A binder at this site had to handle acidic and greasy groups side by side. The target, a two-component hybrid sensor and regulator from Polaribacter, presents a helical face where carboxylates lie among leucine, valine and isoleucine side chains. All structures and binding effects here were computed, and none was measured.

Target sequence: MQKMFKILVVEDTLVIREELTDILSLEGYQVFEADNGNIGFDVALKEAPNLIISDILMPELDGFGMYKKLQTHNKTRIIPLIFLSAKAETEDITTGLNLGAKNYLTKPININILLNTIKTEEY

Starting binder, a 93-residue helical minibinder: MSSFEELLLESLERLIRFFRKKPPEEAARKAREIAERKFRRVERYLREGRYRQAEEVFELGKTRADRLLPPETRPEFERRFRDVERRLERELQ

Structure prediction before any mutation:
Amino acid sequence: MQKMFKILVVEDTLVIREELTDILSLEGYQVFEADNGNIGFDVALKEAPNLIISDILMPELDGFGMYKKLQTHNKTRIIPLIFLSAKAETEDITTGLNLGAKNYLTKPININILLNTIKTEEY
Amino acid sequence: MSSFEELLLESLERLIRFFRKKPPEEAARKAREIAERKFRRVERYLREGRYRQAEEVFELGKTRADRLLPPETRPEFERRFRDVERRLERELQ
Repeated sequence: MQKMFKILVVEDTLVIREELTDILSLEGYQVFEADNGNIGFDVALKEAPNLIISDILMPELDGFGMYKKLQTHNKTRIIPLIFLSAKAETEDITTGLNLGAKNYLTKPININILLNTIKTEEY
Repeated sequence: MSSFEELLLESLERLIRFFRKKPPEEAARKAREIAERKFRRVERYLREGRYRQAEEVFELGKTRADRLLPPETRPEFERRFRDVERRLERELQ
């Protein structure tokens, strides 16, 4: 009866991806992962997560490109997304929010801020 | 210190601090769950021929298990770690 909140983590840096996955699993979320935007898009289509947390700078398809692609499908365009970005990339923050991203977090990731941000997406 | 090692140490510190806030029984259950997920991911990478990534996840899982798992569960996981370690040594030439 308990339905797990599903989170997709899209991050190309292994240690960061593993840290996020471990923390989110500890909090009781069902976590899926991808190491680039193409895989992230495919997993989002297949698993229909309730939330996506994605790095911006990634090889192949970056976070913005993945988000635009998600917007073209009815099943995935409704999925909220939080971008992760390096602190010095103010233009990336503006671009992500203008694309409709739910929020933006800077690296290095503050775990408490991340978890509080995710909770605003749960209902 | 390399960028990988720096990230690893920071990640371990955050996990340990987070675990201290949980009731002990819940923390033990979650630590086992994380270890099992790491083994499954290592096995997936091995099947896919991604041996460097398998080794990196394996080392993360081993280090976290040593710090987070209850002592009574360690013999079980030690055997599994040795099996995976031998496989990785064979595949990483």

## Variant 1: Y45->W

Y45->W was a predicted setback. The tyrosine, in the binder's second helix, had only grazed target R17, and tryptophan found no lasting contact. Binder R50 also lost its salt bridge to target D35, so the larger ring may have disturbed its neighbors.

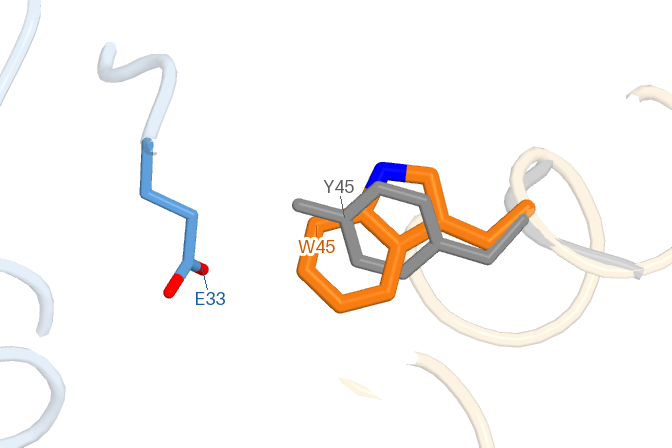
Y45->W near target E33, with the old binder laid onto the new pose (old side chain gray, new orange, target residues blue). Throughout, dashed lines are the polar contacts of just the one model drawn; the description keeps to bonds found in a majority of the models.

## Variant 2: K21->M + R50->Y

The K21->M + R50->Y variant was predicted to engage the target less strongly than the start, and could not be placed reliably. Binder K21 had just brushed target N112, while loop residue R50 paired with target D35. Tyrosine cannot supply that charge, though either substitution could have been responsible.

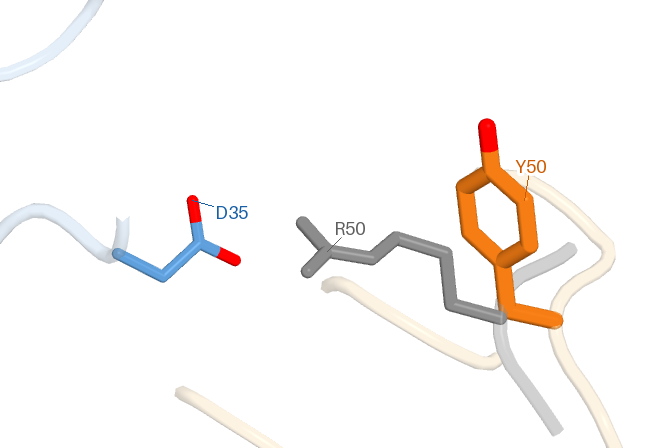
R50->Y beside target D35, laid onto the earlier design's pose.

## Variant 3: R41->P + E56->R

Under R41->P + E56->R, predicted affinity fell sharply, leaving no dependable binding mode. Binder R41 had formed salt bridges with target E18 and E33, and binder E56 had rested against target L14. Proline lacks the backbone NH a helix needs, making damage to the second helix plausible.

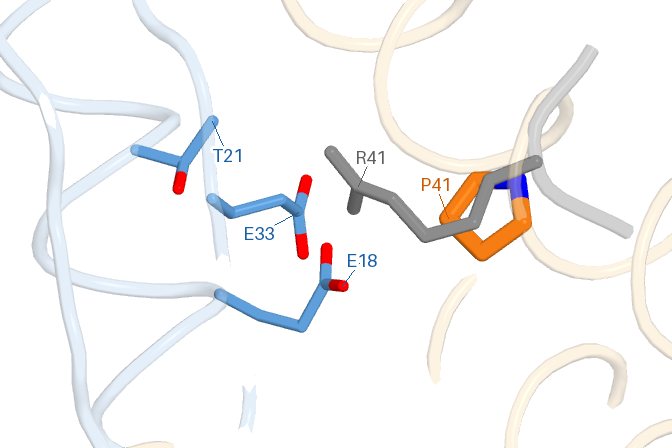
R41->P with target E18, T21 and E33, laid onto the earlier design's pose.

## Variant 4: K22->R + R37->P

K22->R + R37->P was also a computed setback, with an uncertain pose. Arginine could in principle preserve binder K22's salt bridge to target E27. The likelier culprit was the helical proline, which removed the side chain that paired with target D22 and hydrogen-bonded to target S25.

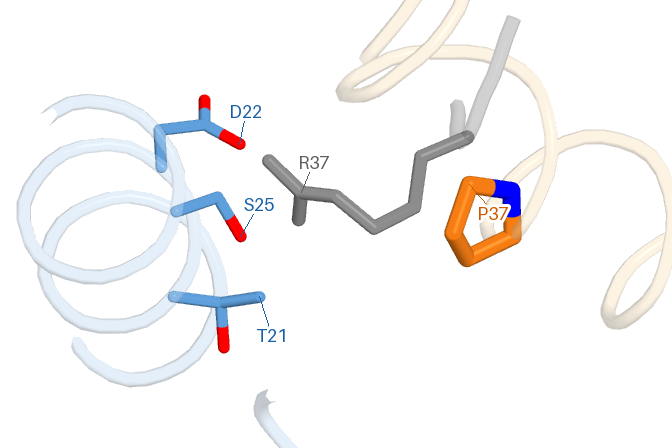
R37->P near target T21, D22 and S25.

## Variant 5: S11->R + V57->T

With S11->R + V57->T, the binder was expected to hold less strongly, and its placement was unclear. Binder S11 had sat at the edge of target V15 and E19, where arginine may be too bulky. Threonine also added a hydroxyl where binder V57 had met the greasy target L14.

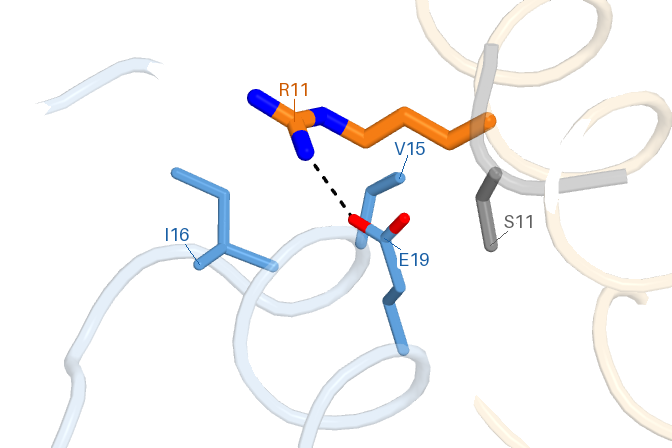
S11->R near target V15, I16 and E19.

## Variant 6: V57->M

Under V57->M, predicted affinity rose, making this the best design so far. Valine, in the third helix, had touched target L14, and the longer methionine reached target E18 as well. Binder F18 also gained packing with target L115, so a shift across the interface may have contributed.

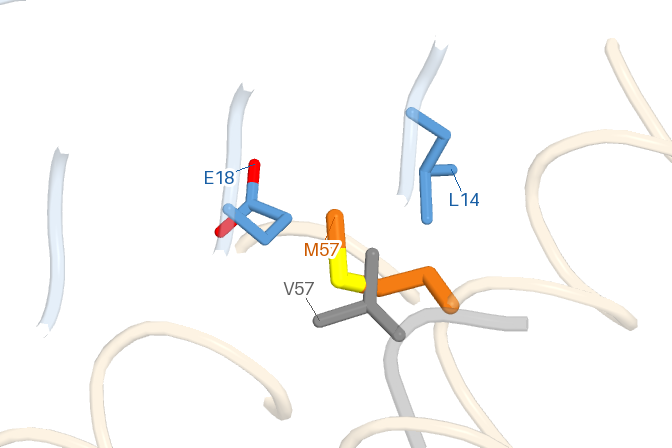
V57->M with target L14 and E18.

## Variant 7: K30->F

K30->F was computed to be neutral and was not kept. Lysine had hydrogen-bonded to the backbone of target S25 and leaned on target L26. Phenylalanine lay against both, apparently trading a polar contact for equivalent packing.

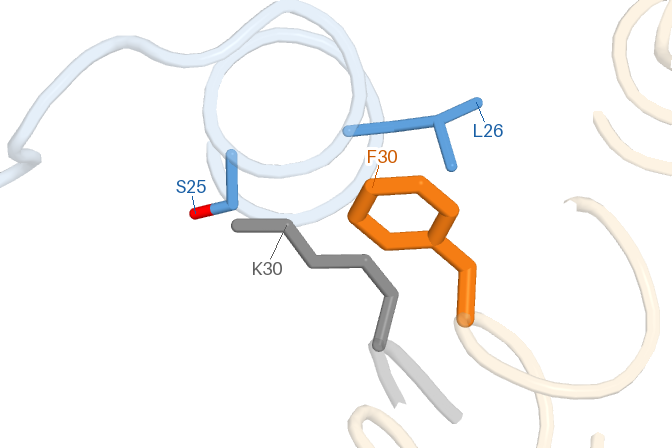
K30->F with target S25 and L26.

## Variant 8: L8->M + F18->Y + K30->F + I34->L

The L8->M + F18->Y + K30->F + I34->L variant was predicted to bind more strongly and was carried forward. In the first helix, Y18 kept the ring's packing with target I23, E27 and I111, lost L115, and added a hydrogen bond to E27. Binder L34 extended its packing from target D22 to L26, which F30 also covered, while M8, like leucine, hardly reached target V15. K30->F alone had been neutral, so the gain probably involved the others.

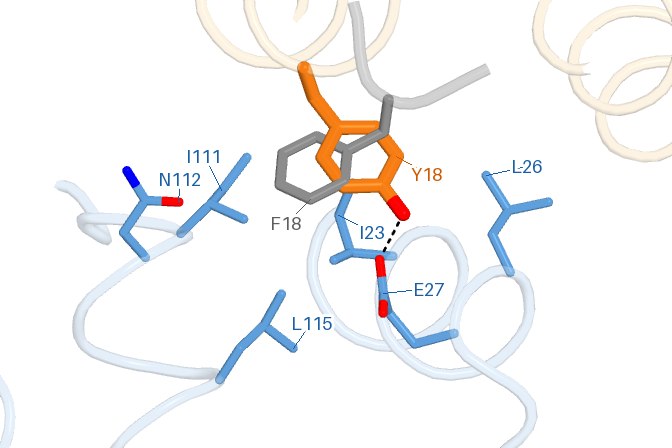
F18->Y among target I23, L26, E27, I111, N112 and L115.

## Variant 9: S11->H + M57->R

Under S11->H + M57->R, modelled affinity dropped steeply. Histidine gave up serine's hydrogen bond to target E19 and lay against target I16 and P108. Arginine paired with target E18 but approached the like-charged target R17. Binder F4 and L7 left target V15, and binder R14 lost its salt bridge to E19, suggesting a displaced first helix.

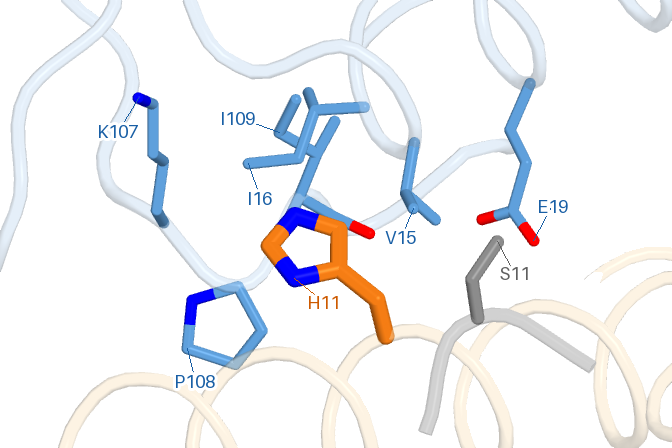
S11->H among target V15, I16, E19, K107, P108 and I109.

## Variant 10: R41->E

R41->E made no clear predicted difference and was not adopted. The salt bridges to target E18 and E33 disappeared, as did binder R44's link to E33. These pairs evidently added little net benefit, which suggests that losing R41's charge did not by itself explain variant 3.

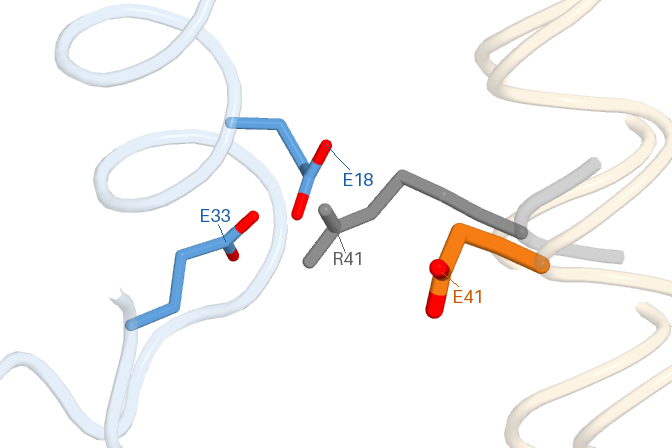
R41->E near target E18 and E33.

## Variant 11: K21->E + M57->V

The K21->E + M57->V variant was expected to bind more tightly and became the best design so far. Glutamate hydrogen-bonded to target N112, which lysine had only skimmed. The restored valine touched target L14 and E18, whereas methionine had by then retained only E18. Since methionine had earlier beaten valine, either E21 supplied the gain or the preference at 57 depended on its surroundings.

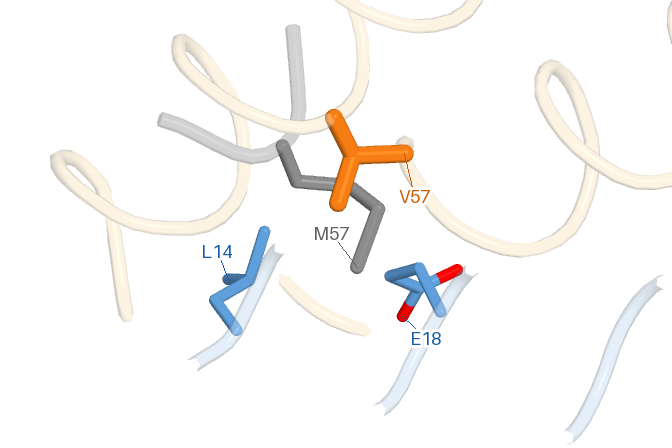
M57->V with target L14 and E18.

## Variant 12: R41->K + Y45->F

Under R41->K + Y45->F, predicted affinity held steady, and neither was kept. Lysine preserved the salt bridges to target E18 and E33 without arginine's close approach to target R17. Phenylalanine lost tyrosine's hydrogen bonds to R17 and E18. The effects may have cancelled, or both may have been small.

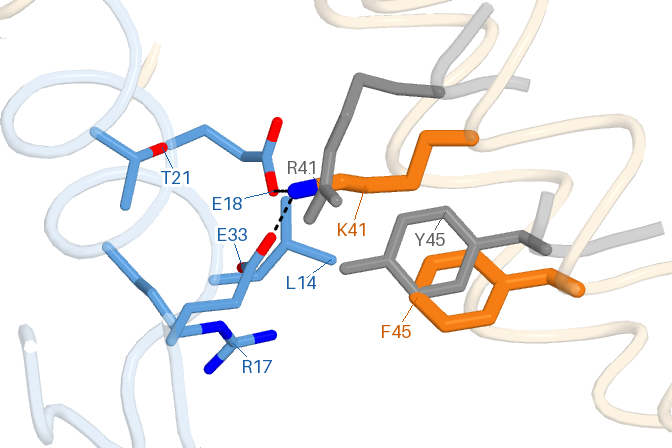
R41->K + Y45->F near target L14, R17, E18, T21 and E33.

## Variant 13: L15->V + L60->I

L15->V + L60->I was a predicted improvement, and both were carried forward. Binder position 15 switched its packing from target I23 to E19. Isoleucine at 60 kept leucine's contact with target E18 and added target V15. These branched side chains may have seated the helices more snugly, though neither was tested alone.

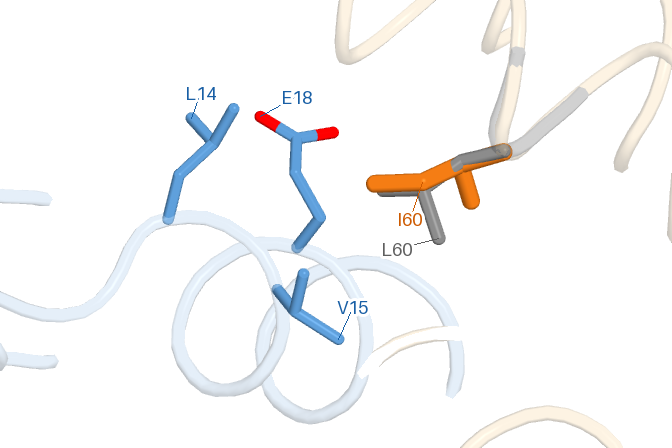
L60->I with target L14, V15 and E18.

## Variant 14: F19->R + E21->P

The F19->R + E21->P variant was predicted to bind far less strongly and had no trustworthy pose. Arginine put a charge where binder F19 had covered target L26. Proline removed the side chain bonded to target N112 and may have distorted the end of the first helix.

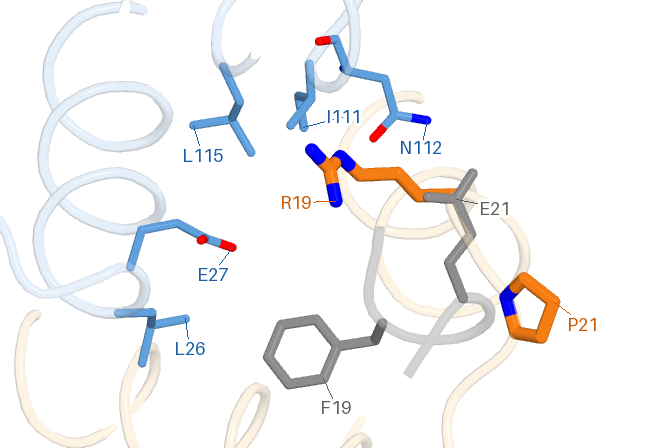
F19->R + E21->P near target L26, E27, I111, N112 and L115, laid onto the earlier design's pose.

## Variant 15: M8->F + K38->R

Under M8->F + K38->R, computed affinity fell a long way. Phenylalanine made fuller contact with target V15, but binder L7 lost its own. Arginine kept the salt bridges to target E18 and D22, while binder R37 lost its hydrogen bond to target T21 and its packing on D22. Crowding is possible, but these modest changes hardly explain so large a drop.

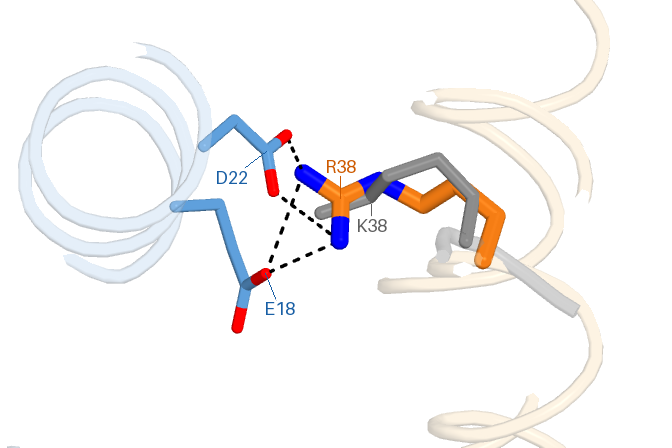
K38->R with target E18 and D22.

## Variant 16: F19->H + E56->Y

F19->H + E56->Y was a large predicted setback. Histidine still touched target L26, and tyrosine spread from target L14 onto V15 and E18, but binder E21 lost its hydrogen bond to target N112. A more polar ring may suit L26 poorly, or tyrosine may have strained the fit.

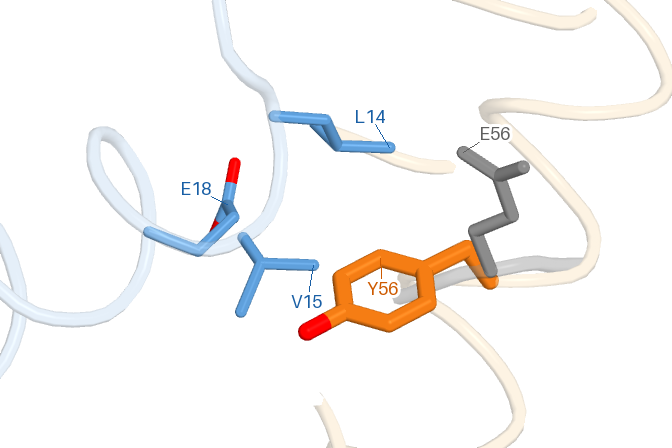
E56->Y with target L14, V15 and E18.

## The resulting design

Variant 13 was the best overall, with a confidently modelled interface and far better predicted binding than the start. It carried L8->M + L15->V + F18->Y + K21->E + K30->F + I34->L + L60->I.

Final sequence: MSSFEELMLESLERVIRYFREKPPEEAARFARELAERKFRRVERYLREGRYRQAEEVFEIGKTRADRLLPPETRPEFERRFRDVERRLERELQ

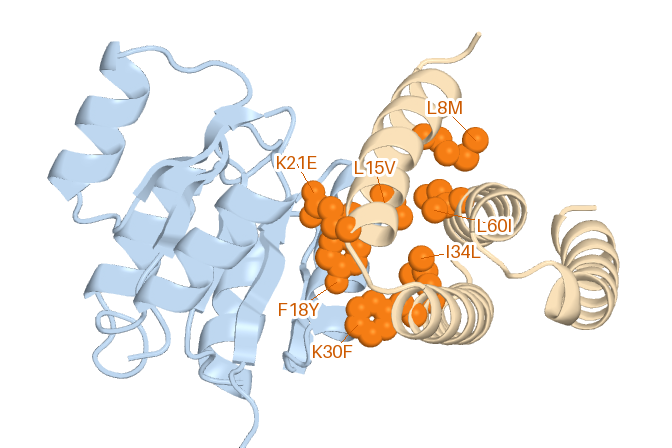
The final complex, with the target pale blue, the binder pale orange and side chains that differ from the start as orange spheres.

The predictions favor nonpolar cover at both ends of the target helix. Target L14 and V15 take binder F4, L7, I60 and valine or methionine at 57, while target L26 takes F19 and F30. Binder Y18 suits the mixed patch of target I23, E27 and I111, and E21 offers target N112 a hydrogen bond.

Around those patches, the favored design meets target D22 with binder R37, K38 and R64, E19 with R14 and a small S11, E27 with K22, and D35 with R50. Charge at binder 41 appears optional.

The predictions argue against tryptophan at binder 45 and, from paired substitutions only, against helical prolines, bulky residues at 11 or 56, polar replacements at 19 or 57, and enlarging 8 and 38 together.